# Shaping a nanobody against a bacterial tautomerase-domain protein

The target is a bacterial protein containing a 4-oxalocrotonate tautomerase domain.

Target sequence: MPIVDIELVAGDPEEGRGQLQALVDELGDLFGSEPGGTWVKLRATDPAGYAENQVVAGEYRPTFVNVQRLRLPHRDERRREMAAVAEIVARTLNRRRENVHVLYAPPAEGRIGFGGELA

The binder is a nanobody of 116 residues, whose framework supports three variable loops, CDR1, CDR2 and CDR3.

Starting sequence: EVQLVESGGGQVETGGSLRLSCQASGSISDLIFMAWFRQRPGKEREFVATITIRGGTKTYGSSVKGRFTISRDNAKSTVYLQMNSLKPEDTAVYYCYAFSLDGESWGQGTQVTVSS

A model of the two together, with the target as the first chain:
């Protein structure tokens, strides 16, 4: 069930779309999902709409990844999975691993519905 | 720790084919994926192909897609890179790479030279 939202700071609004299927398939393998069990949403943020405190305008290449799972793995496993998510995203989207930032959302168990049915 | 041993590099004419092999040993039960990278003369190391261990998902760099094929022997921890329709710009040192729960490992590299 993992839902993964990926935001690229990129001047080309289509950046990454050619790699999207490979990306979701690799993440699905990581999460142990059955076909259709991992979902990725990819969007680009225009660099004109992105800024960092105390930094003048420049070449910004961050990638922000939000991972929503039904249940979160234990802290040690989560740390390792986070590292793998960052590596997969960086490699497939041609970004530096140190510029890929991964956040886990609170677990969705009891709070997410699929087609109108609570999970 | 994972140890990687590459083989199969060499010299080949434009349009030719070559097959690289990489055998993983050591703490291989925690492997997540294996990959090939290359470093062309005067360039930074670049991604070539990857294969995930659990699902076998294959991903390719744009410059090699359709010409190179990554594969894995299910009974062994060996990954292959079949390189077809080779071009002079494919000349590089090719590195095997493994990413595991315990970290990442690199092979020693094997030279591929494609002559005109």
């Amino acid at each position: 069930m993992p839902i993964v939202d990926i935001e690229l700071v990129a001047g080309d609004p289509e950046e990454g779309r050619g790699q999207l299927q490979a990306l979701v398939d690799e993440l699905g393998d990581l999460f142990g999902s059955e076909p259709g069990g991992t979902w990725v949403k990819l969007r680009a943020t225009d660099p004109a709409g992105y800024a960092e405190n105390q930094v003048v305008a420049g070449e910004y290449r961050p990638t922000f990844v939000n991972v929503q799972r039904l249940r979160l793995p234990h802290r040690d496993e989560r740390r390792r999975e986070m590292a793998a998510v960052a590596e997969i995203v960086a490699r497939t989207l041609n970004r530096r691993r140190e510029n890929v930032h991964v956040l886990y959302a609170p677990p969705a168990e009891g709070r997410i519905g699929f087609g109108g049915e609570l999970a | 720790e994972v140890q990687l041993v590459e083989s199969g590099g060499g010299q080949v004419e434009t349009g030719g084919s070559l097959r690289l092999s990489c055998q993983a040993s050591g703490s291989i039960s925690d492997l997540i994926f294996m990959a090939w990278f290359r470093q062309r003369p005067g360039k930074e190391r670049e991604f070539v192909a990857t294969i995930t261990i659990r699902g076998g998902t294959k991903t390719y760099g744009s410059s090699v897609k359709g010409r190179f094929t990554i594969s894995r022997d299910n009974a062994k921890s060996t990954v292959y890179l079949q390189m077809n329709s080779l071009k002079p710009e494919d000349t590089a040192v090719y590195y095997c790479y493994a990413f595991s729960l315990d970290g990442e490992s690199w092979g020693q590299g094997t030279q591929v030279t494609v002559s005109s």

The site lies along two helical stretches of the target, Gln19 to Phe31 and Arg79 to Arg91, and includes the loop residues Gly32 and Arg97. Numbering runs sequentially along each chain and follows no antibody scheme.

All structures and outcomes here are computed predictions from a modelled interface, not measurements. Each variant is built on, and compared with, the working design, meaning the best one so far. At first this is the starting nanobody, which cannot be placed reliably on the target.

## Leu31→Ile + Ile53→Phe + Arg54→Ile

This variant, with one substitution in CDR1 and two in CDR2, comes out behind in the prediction. It moves a side-chain branch at position 31, adds an aromatic ring at 53 and trades a positive charge for hydrocarbon at 54. Neither design has a dependable placement, so contacts cannot explain the loss. The starting sequence remains the working design.

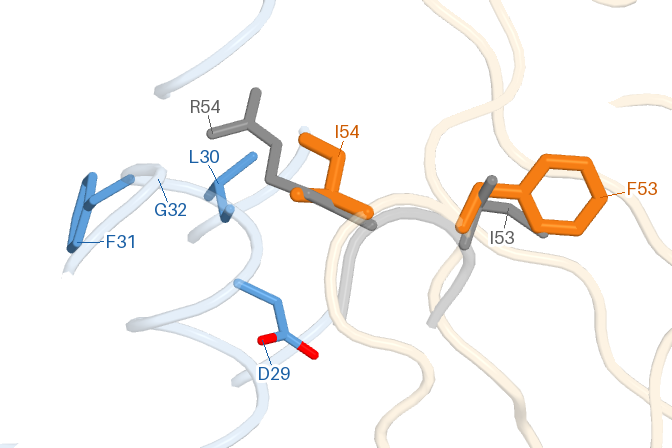
Arg54→Ile and Ile53→Phe near target Asp29, Leu30, Phe31 and Gly32, with old side chains in gray, new ones in orange and target residues in blue. Only one of the repeated predictions is pictured each time, with dashes for its possible hydrogen bonds; the discussion ignores those that don't recur across predictions.

## Gly55→Ile

Isoleucine in place of the binder's Gly55 also falls behind and is dropped. Glycine allows backbone turns that a branched residue resists, so CDR2 may need its flexibility here. That is only an inference, since the nanobody's position is uncertain before and after.

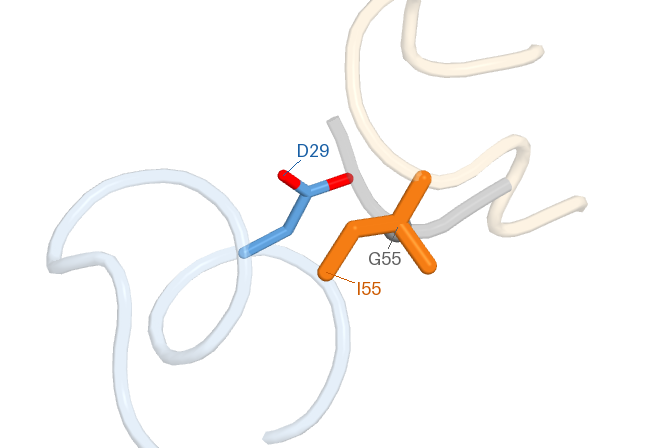
Gly55→Ile beside target Asp29.

## Phe33→Leu + Glu104→Tyr

The prediction puts leucine at 33 with tyrosine at 104 behind the working design. CDR1 loses an aromatic ring, while CDR3 gains one at the cost of a negative charge. No reliable interface emerges to show which change matters, and the pair is set aside.

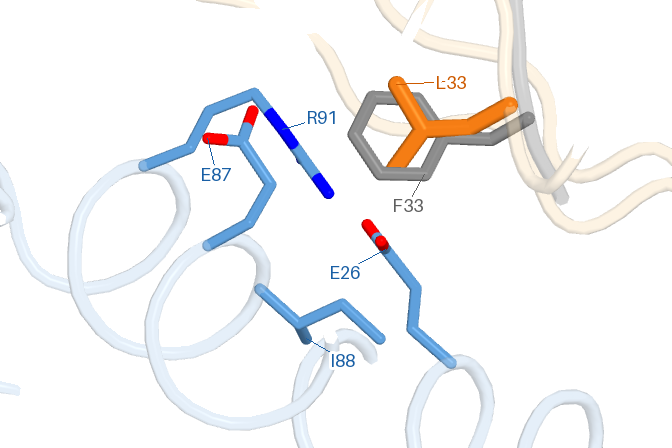
Phe33→Leu with target Glu26, Glu87, Ile88 and Arg91.

## Thr50→Asn

With asparagine at CDR2 position 50, the variant comes out about level. It does take up a defined position, in which Asn50 hydrogen-bonds to target Glu26 and rests against target Arg91. An amide can donate a hydrogen bond to a carboxylate, so the chemistry is reasonable, but it brings no clear predicted gain and Thr50 stays.

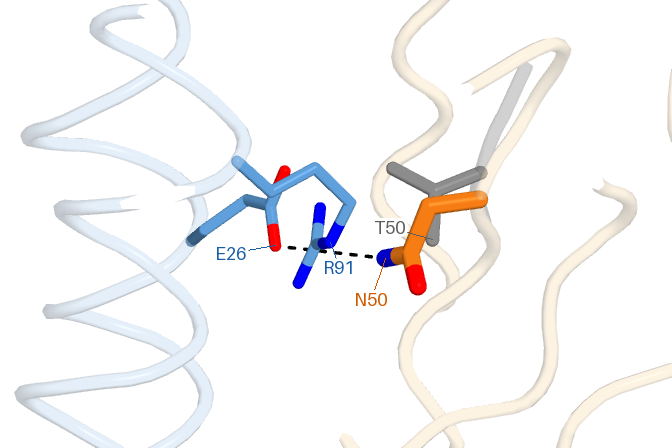
Thr50→Asn with target Glu26 and Arg91.

## Thr52→Met + Thr57→Val + Thr59→Lys

Replacing these three CDR2 threonines leaves the variant behind in the prediction, and it is not kept. Three hydroxyl-bearing side chains give way to two nonpolar ones and a long, positively charged one. Lost hydrogen-bonding capacity could matter, though there is no trustworthy pose in which to check.

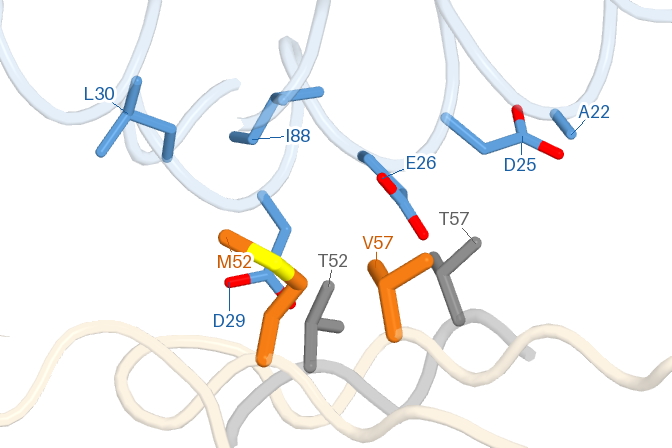
Thr57→Val and Thr52→Met with target Ala22, Asp25, Glu26, Asp29, Leu30 and Ile88.

## Thr52→Arg + Leu101→Asp

Arginine at 52 and aspartate at 101 together come out behind. They add a positive charge to CDR2 and a negative one to CDR3, and either could be costly to bury without a partner. The placement remains unresolved, so the cause is unknown, and the working design is unchanged.

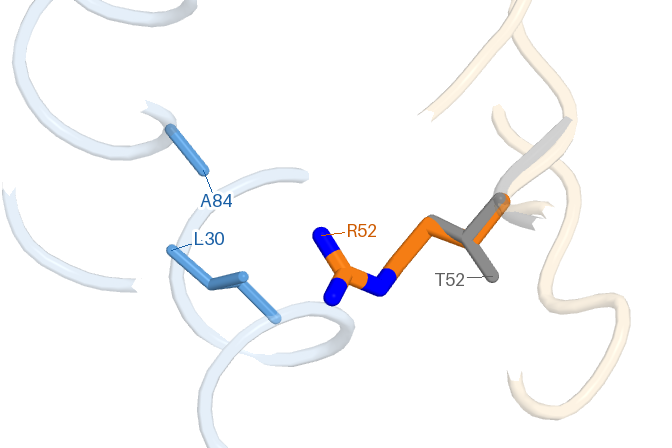
Thr52→Arg near target Leu30 and Ala84, with the old binder laid onto the new pose.

## Phe33→Leu + Asp102→Glu

Leucine at 33, now paired with glutamate at 102, comes out ahead in the prediction and gives a new working design. The previously unplaced nanobody settles on the site, with Leu33 grazing target Glu26, Glu87, Ile88 and Arg91. Glu102, one carbon longer than the aspartate it replaces, has no lasting contact.

A smaller side chain at 33 may let the binder sit across both helices. However, the same leucine was part of a losing variant alongside Glu104→Tyr, so its context matters and the credit belongs to the pair.

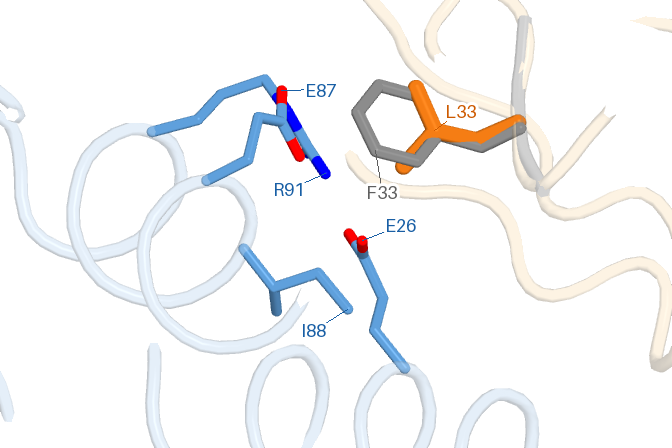
Phe33→Leu among target Glu26, Glu87, Ile88 and Arg91.

## Thr57→Leu + Thr59→Ile

Leucine at 57 with isoleucine at 59 lands far behind, and both threonines are retained. In the working design, Thr57 lies against target Asp25 and hydrogen-bonds to Asp29, while Thr59 lies against target Ala22 and hydrogen-bonds to Glu26. The variant loses its defined placement. Hydrocarbon side chains cannot replace those bonds, which probably makes them a poor match for this acidic helix face.

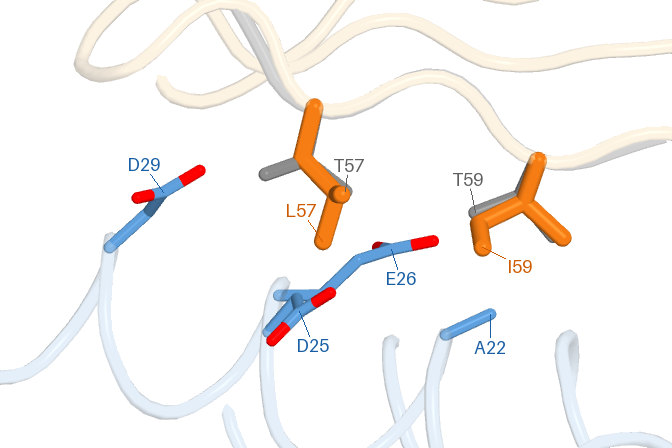
Thr57→Leu and Thr59→Ile laid onto the earlier design's pose, with target Ala22, Asp25, Glu26 and Asp29.

## Thr52→Phe + Ile53→Phe

Two phenylalanines at CDR2 positions 52 and 53 come out far ahead in the prediction, and both are carried forward. Thr52 touches target Glu26 and Asp29 and hydrogen-bonds to the latter. Phe52 gives up that bond but keeps both neighbours and reaches target Ile88 on the other helix. Position 53 has no steady contact before or after.

Nearby binder residues adjust too. Thr50 now meets target Glu26, the Gly55 backbone bonds to target Asp29, and Arg54 exchanges its contact with target Gly32 for a hydrogen bond to the backbone of Leu30. A ring that spans the helices and covers nonpolar Ile88 is a plausible source of the gain, although Phe53 could contribute by shaping the loop.

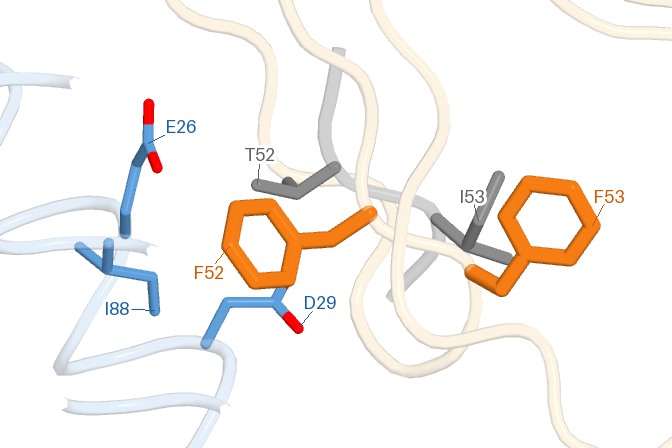
Thr52→Phe and Ile53→Phe with target Glu26, Asp29 and Ile88.

## Leu31→Tyr + Leu33→Asn

Tyrosine at 31 and asparagine at 33 put the variant behind, so neither is adopted. Their own contacts hardly differ: position 31 still has no steady partner, and Asn33 brushes target Glu87 and Arg91 as leucine does.

The differences appear in CDR2, where Thr50 loses its packing against target Glu26 and Arg91 and its hydrogen bond to Arg91, while Arg54 regains contact with target Gly32. This suggests that CDR1 influences how the neighbouring loop sits.

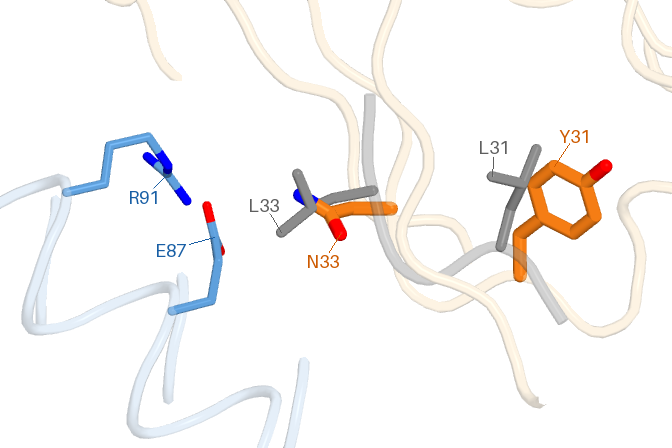
Leu33→Asn and Leu31→Tyr with target Glu87 and Arg91.

## Gly56→Pro + Leu101→Tyr

Proline at 56 with tyrosine at 101 roughly ties with the working design, which stays as it is. The Gly56 backbone hydrogen-bonds to target Asp29, whereas proline, lacking an amide hydrogen, only skims it. The bonds from Gly55 to target Asp29 and from Arg54 to target Leu30 also disappear.

In possible compensation, Thr57 gains a hydrogen bond to the backbone of target Asp25 and a contact with Glu26. In CDR3, Tyr101 leans on target Arg80, as leucine does.

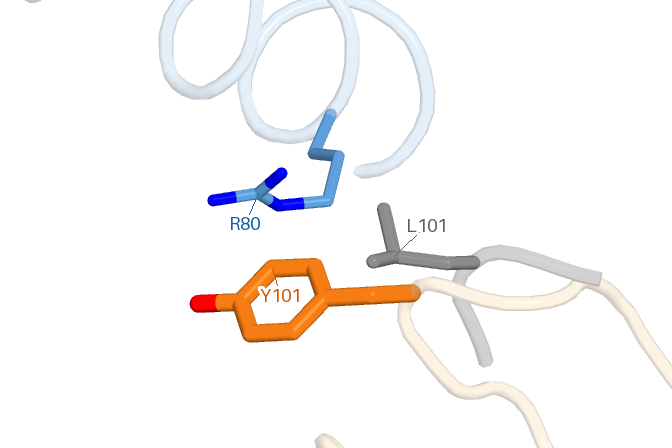
Leu101→Tyr beside target Arg80.

## Leu33→Gln + Tyr97→Arg + Phe99→Ser

These three polar replacements come out far behind in the prediction and are discarded. In the working design, binder Tyr97 packs against target Glu87 and hydrogen-bonds to both Glu87 and target Arg97. Phe99 covers target Ala83, Ala84 and Glu87, and Leu33 lightly touches target Glu87 and Arg91.

The variant can no longer be placed with confidence. Serine is probably too small and polar to cover the alanines, and the new arginine may be repelled by the target's arginines, but the three effects cannot be separated.

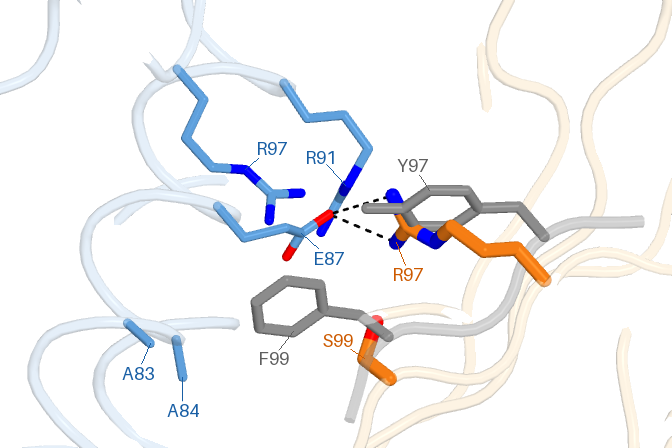
Tyr97→Arg and Phe99→Ser with target Ala83, Ala84, Glu87, Arg91 and Arg97.

## Thr57→Ser

Serine at 57, on its own, falls far behind. Thr57 fits against target Asp25 and Asp29 and bonds to Asp29 through both backbone and side chain, whereas the serine variant has no reliable pose.

Serine keeps the hydroxyl and lacks only a methyl group, so a hydrogen-bond donor alone appears insufficient. The methyl may provide packing and hold the hydroxyl in a useful orientation. Threonine stays.

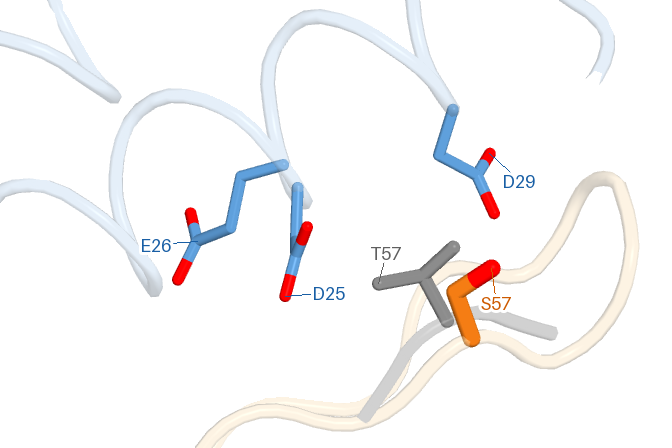
Thr57→Ser laid onto the earlier design's pose, with target Asp25, Glu26 and Asp29.

## Thr59→Ile + Leu101→Ala

The prediction places isoleucine at 59 with alanine at 101 far behind, and the pair is rejected. Beforehand, Thr59 contacts target Ala22 and Glu26 and hydrogen-bonds to Glu26, while Leu101 rests on target Arg80. Afterwards the placement is uncertain. Isoleucine keeps threonine's branching but offers no hydroxyl, and alanine removes most of a side chain, so this variant alone cannot assign the blame.

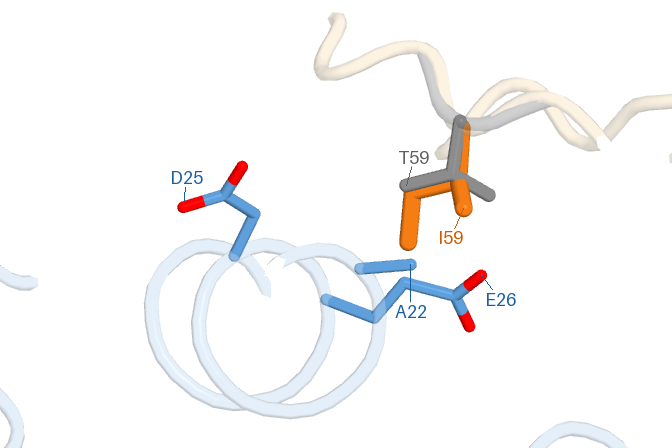
Thr59→Ile laid onto the earlier design's pose, with target Ala22, Asp25 and Glu26.

## Leu101→Ala

Alone, alanine at 101 comes out ahead and joins the working design. It touches target Arg80 just as leucine and tyrosine do, so the contacts do not explain the gain. A methyl group may be all that is needed against the arginine's long side chain.

This result also clarifies the preceding variant. The two differ only at position 59, which points to Thr59→Ile as the cause of that large loss.

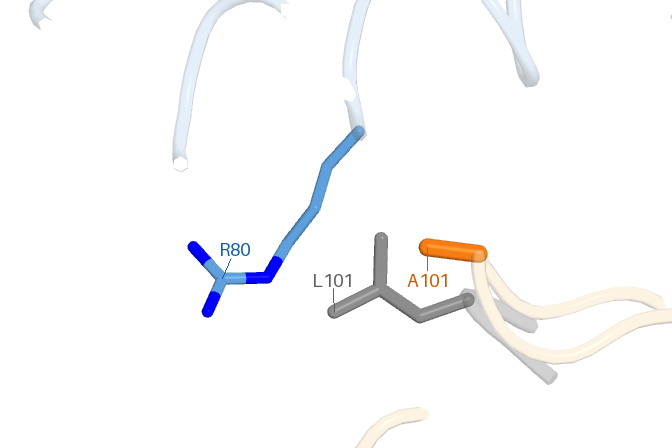
Leu101→Ala beside target Arg80.

## Phe99→Leu

Leucine at CDR3 position 99 leaves the variant far behind in the prediction. Phe99 spreads over target Ala83, Ala84, Glu87 and Arg97, and with leucine the nanobody has no dependable position. The two alanines likely form a shallow patch that a broad, flat ring covers better than a branched chain can. Being nonpolar does not seem to be enough, and Phe99 is kept.

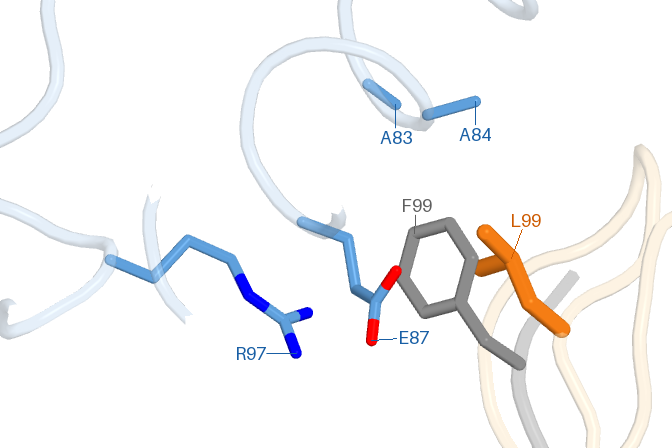
Phe99→Leu with target Ala83, Ala84, Glu87 and Arg97.

## Ser29→Asp + Gly56→Arg

Aspartate at binder position 29 with arginine at 56 comes out far behind and is not carried forward. Binder residue 29, in CDR1, has no steady contact in either form, and Arg56 preserves glycine's backbone hydrogen bond to the target's Asp29. The contacts therefore leave the loss unexplained. An added negative charge near an acidic site, or a change in loop shape, might contribute.

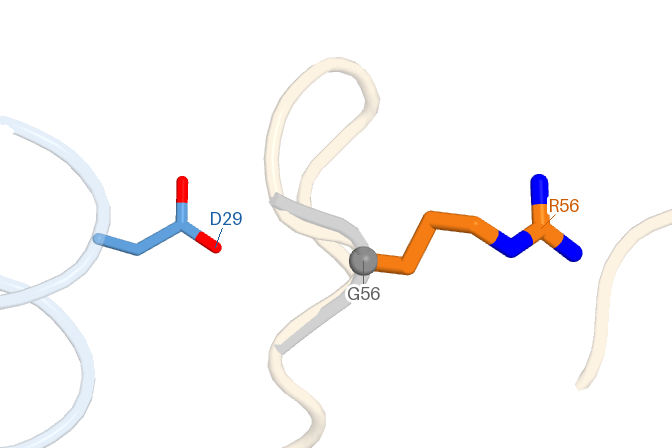
Gly56→Arg beside target Asp29.

## Leu31→Ile + Gly56→Arg + Gly103→Trp

Arginine at 56, this time with isoleucine at 31 and tryptophan at 103, comes out ahead in the prediction, and all three enter the working design. Arg56 again keeps the backbone bond to target Asp29, while positions 31 and 103 lack steady contacts before and after.

Elsewhere, binder Glu102 gains a salt bridge to target Arg79, and Phe99 loses touch with target Arg97. Replacing a flexible glycine with tryptophan may reposition CDR3, though no substitution is isolated here. Arg56 is evidently tolerated in this setting, which casts suspicion on Ser29→Asp in the preceding variant without proving it responsible.

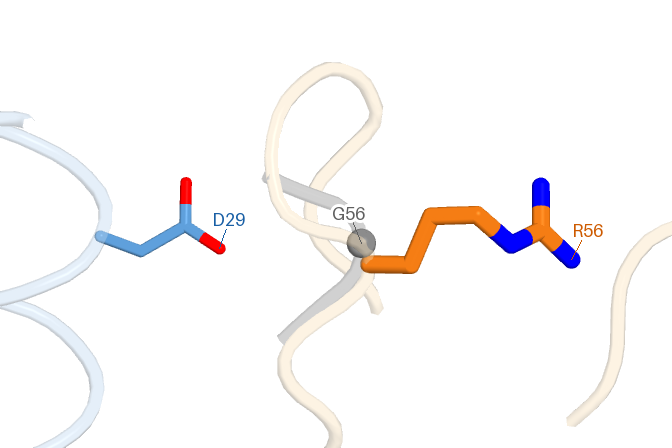
Gly56→Arg with target Asp29.

## What this target wants from a binder

The best design overall carries Leu31→Ile + Phe33→Leu + Thr52→Phe + Ile53→Phe + Gly56→Arg + Leu101→Ala + Asp102→Glu + Gly103→Trp. It comes out far ahead of the starting nanobody in the prediction and has a confidently modelled interface.

Final sequence: EVQLVESGGGQVETGGSLRLSCQASGSISDIILMAWFRQRPGKEREFVATIFFRGRTKTYGSSVKGRFTISRDNAKSTVYLQMNSLKPEDTAVYYCYAFSAEWESWGQGTQVTVSS

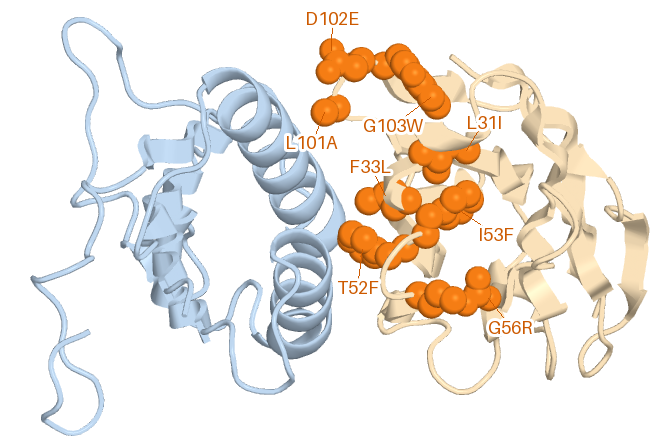
The whole final complex, with the target in pale blue, the binder in pale orange and side chains that differ from the start as orange spheres.

Along the target's acidic helix, the predictions favor closely fitted hydrogen-bond donors from CDR2. Binder Thr57 and Thr59 bond to target Asp29 and Glu26 respectively, the backbones of Gly55 and Arg56 also engage Asp29, and Arg54 bonds to the target backbone at Asp29 and Leu30. Between the helices, the favored design has an aromatic ring at 52 reaching target Ile88, with leucine at 33 in CDR1. Binder Thr50 and the framework residues Phe37 and Phe47 gather around target Arg91.

Along the other helix, the predictions favor aromatic residues in CDR3, with Phe99 over target Ala83 and Ala84, and Tyr97 bonding to target Glu87 and Arg97. Alanine is preferred to leucine at 101, against target Arg80. Acidic side chains complete this part of the interface, as binder Glu102 and Glu104 form salt bridges with target Arg79 and Arg97 respectively.

The clearest substitutions to avoid are serine at 57, isoleucine at 59 and leucine at 99. Each preserves part of the original residue's chemistry, yet each brings a large predicted loss, suggesting that these positions need both a matching shape and a matching polarity.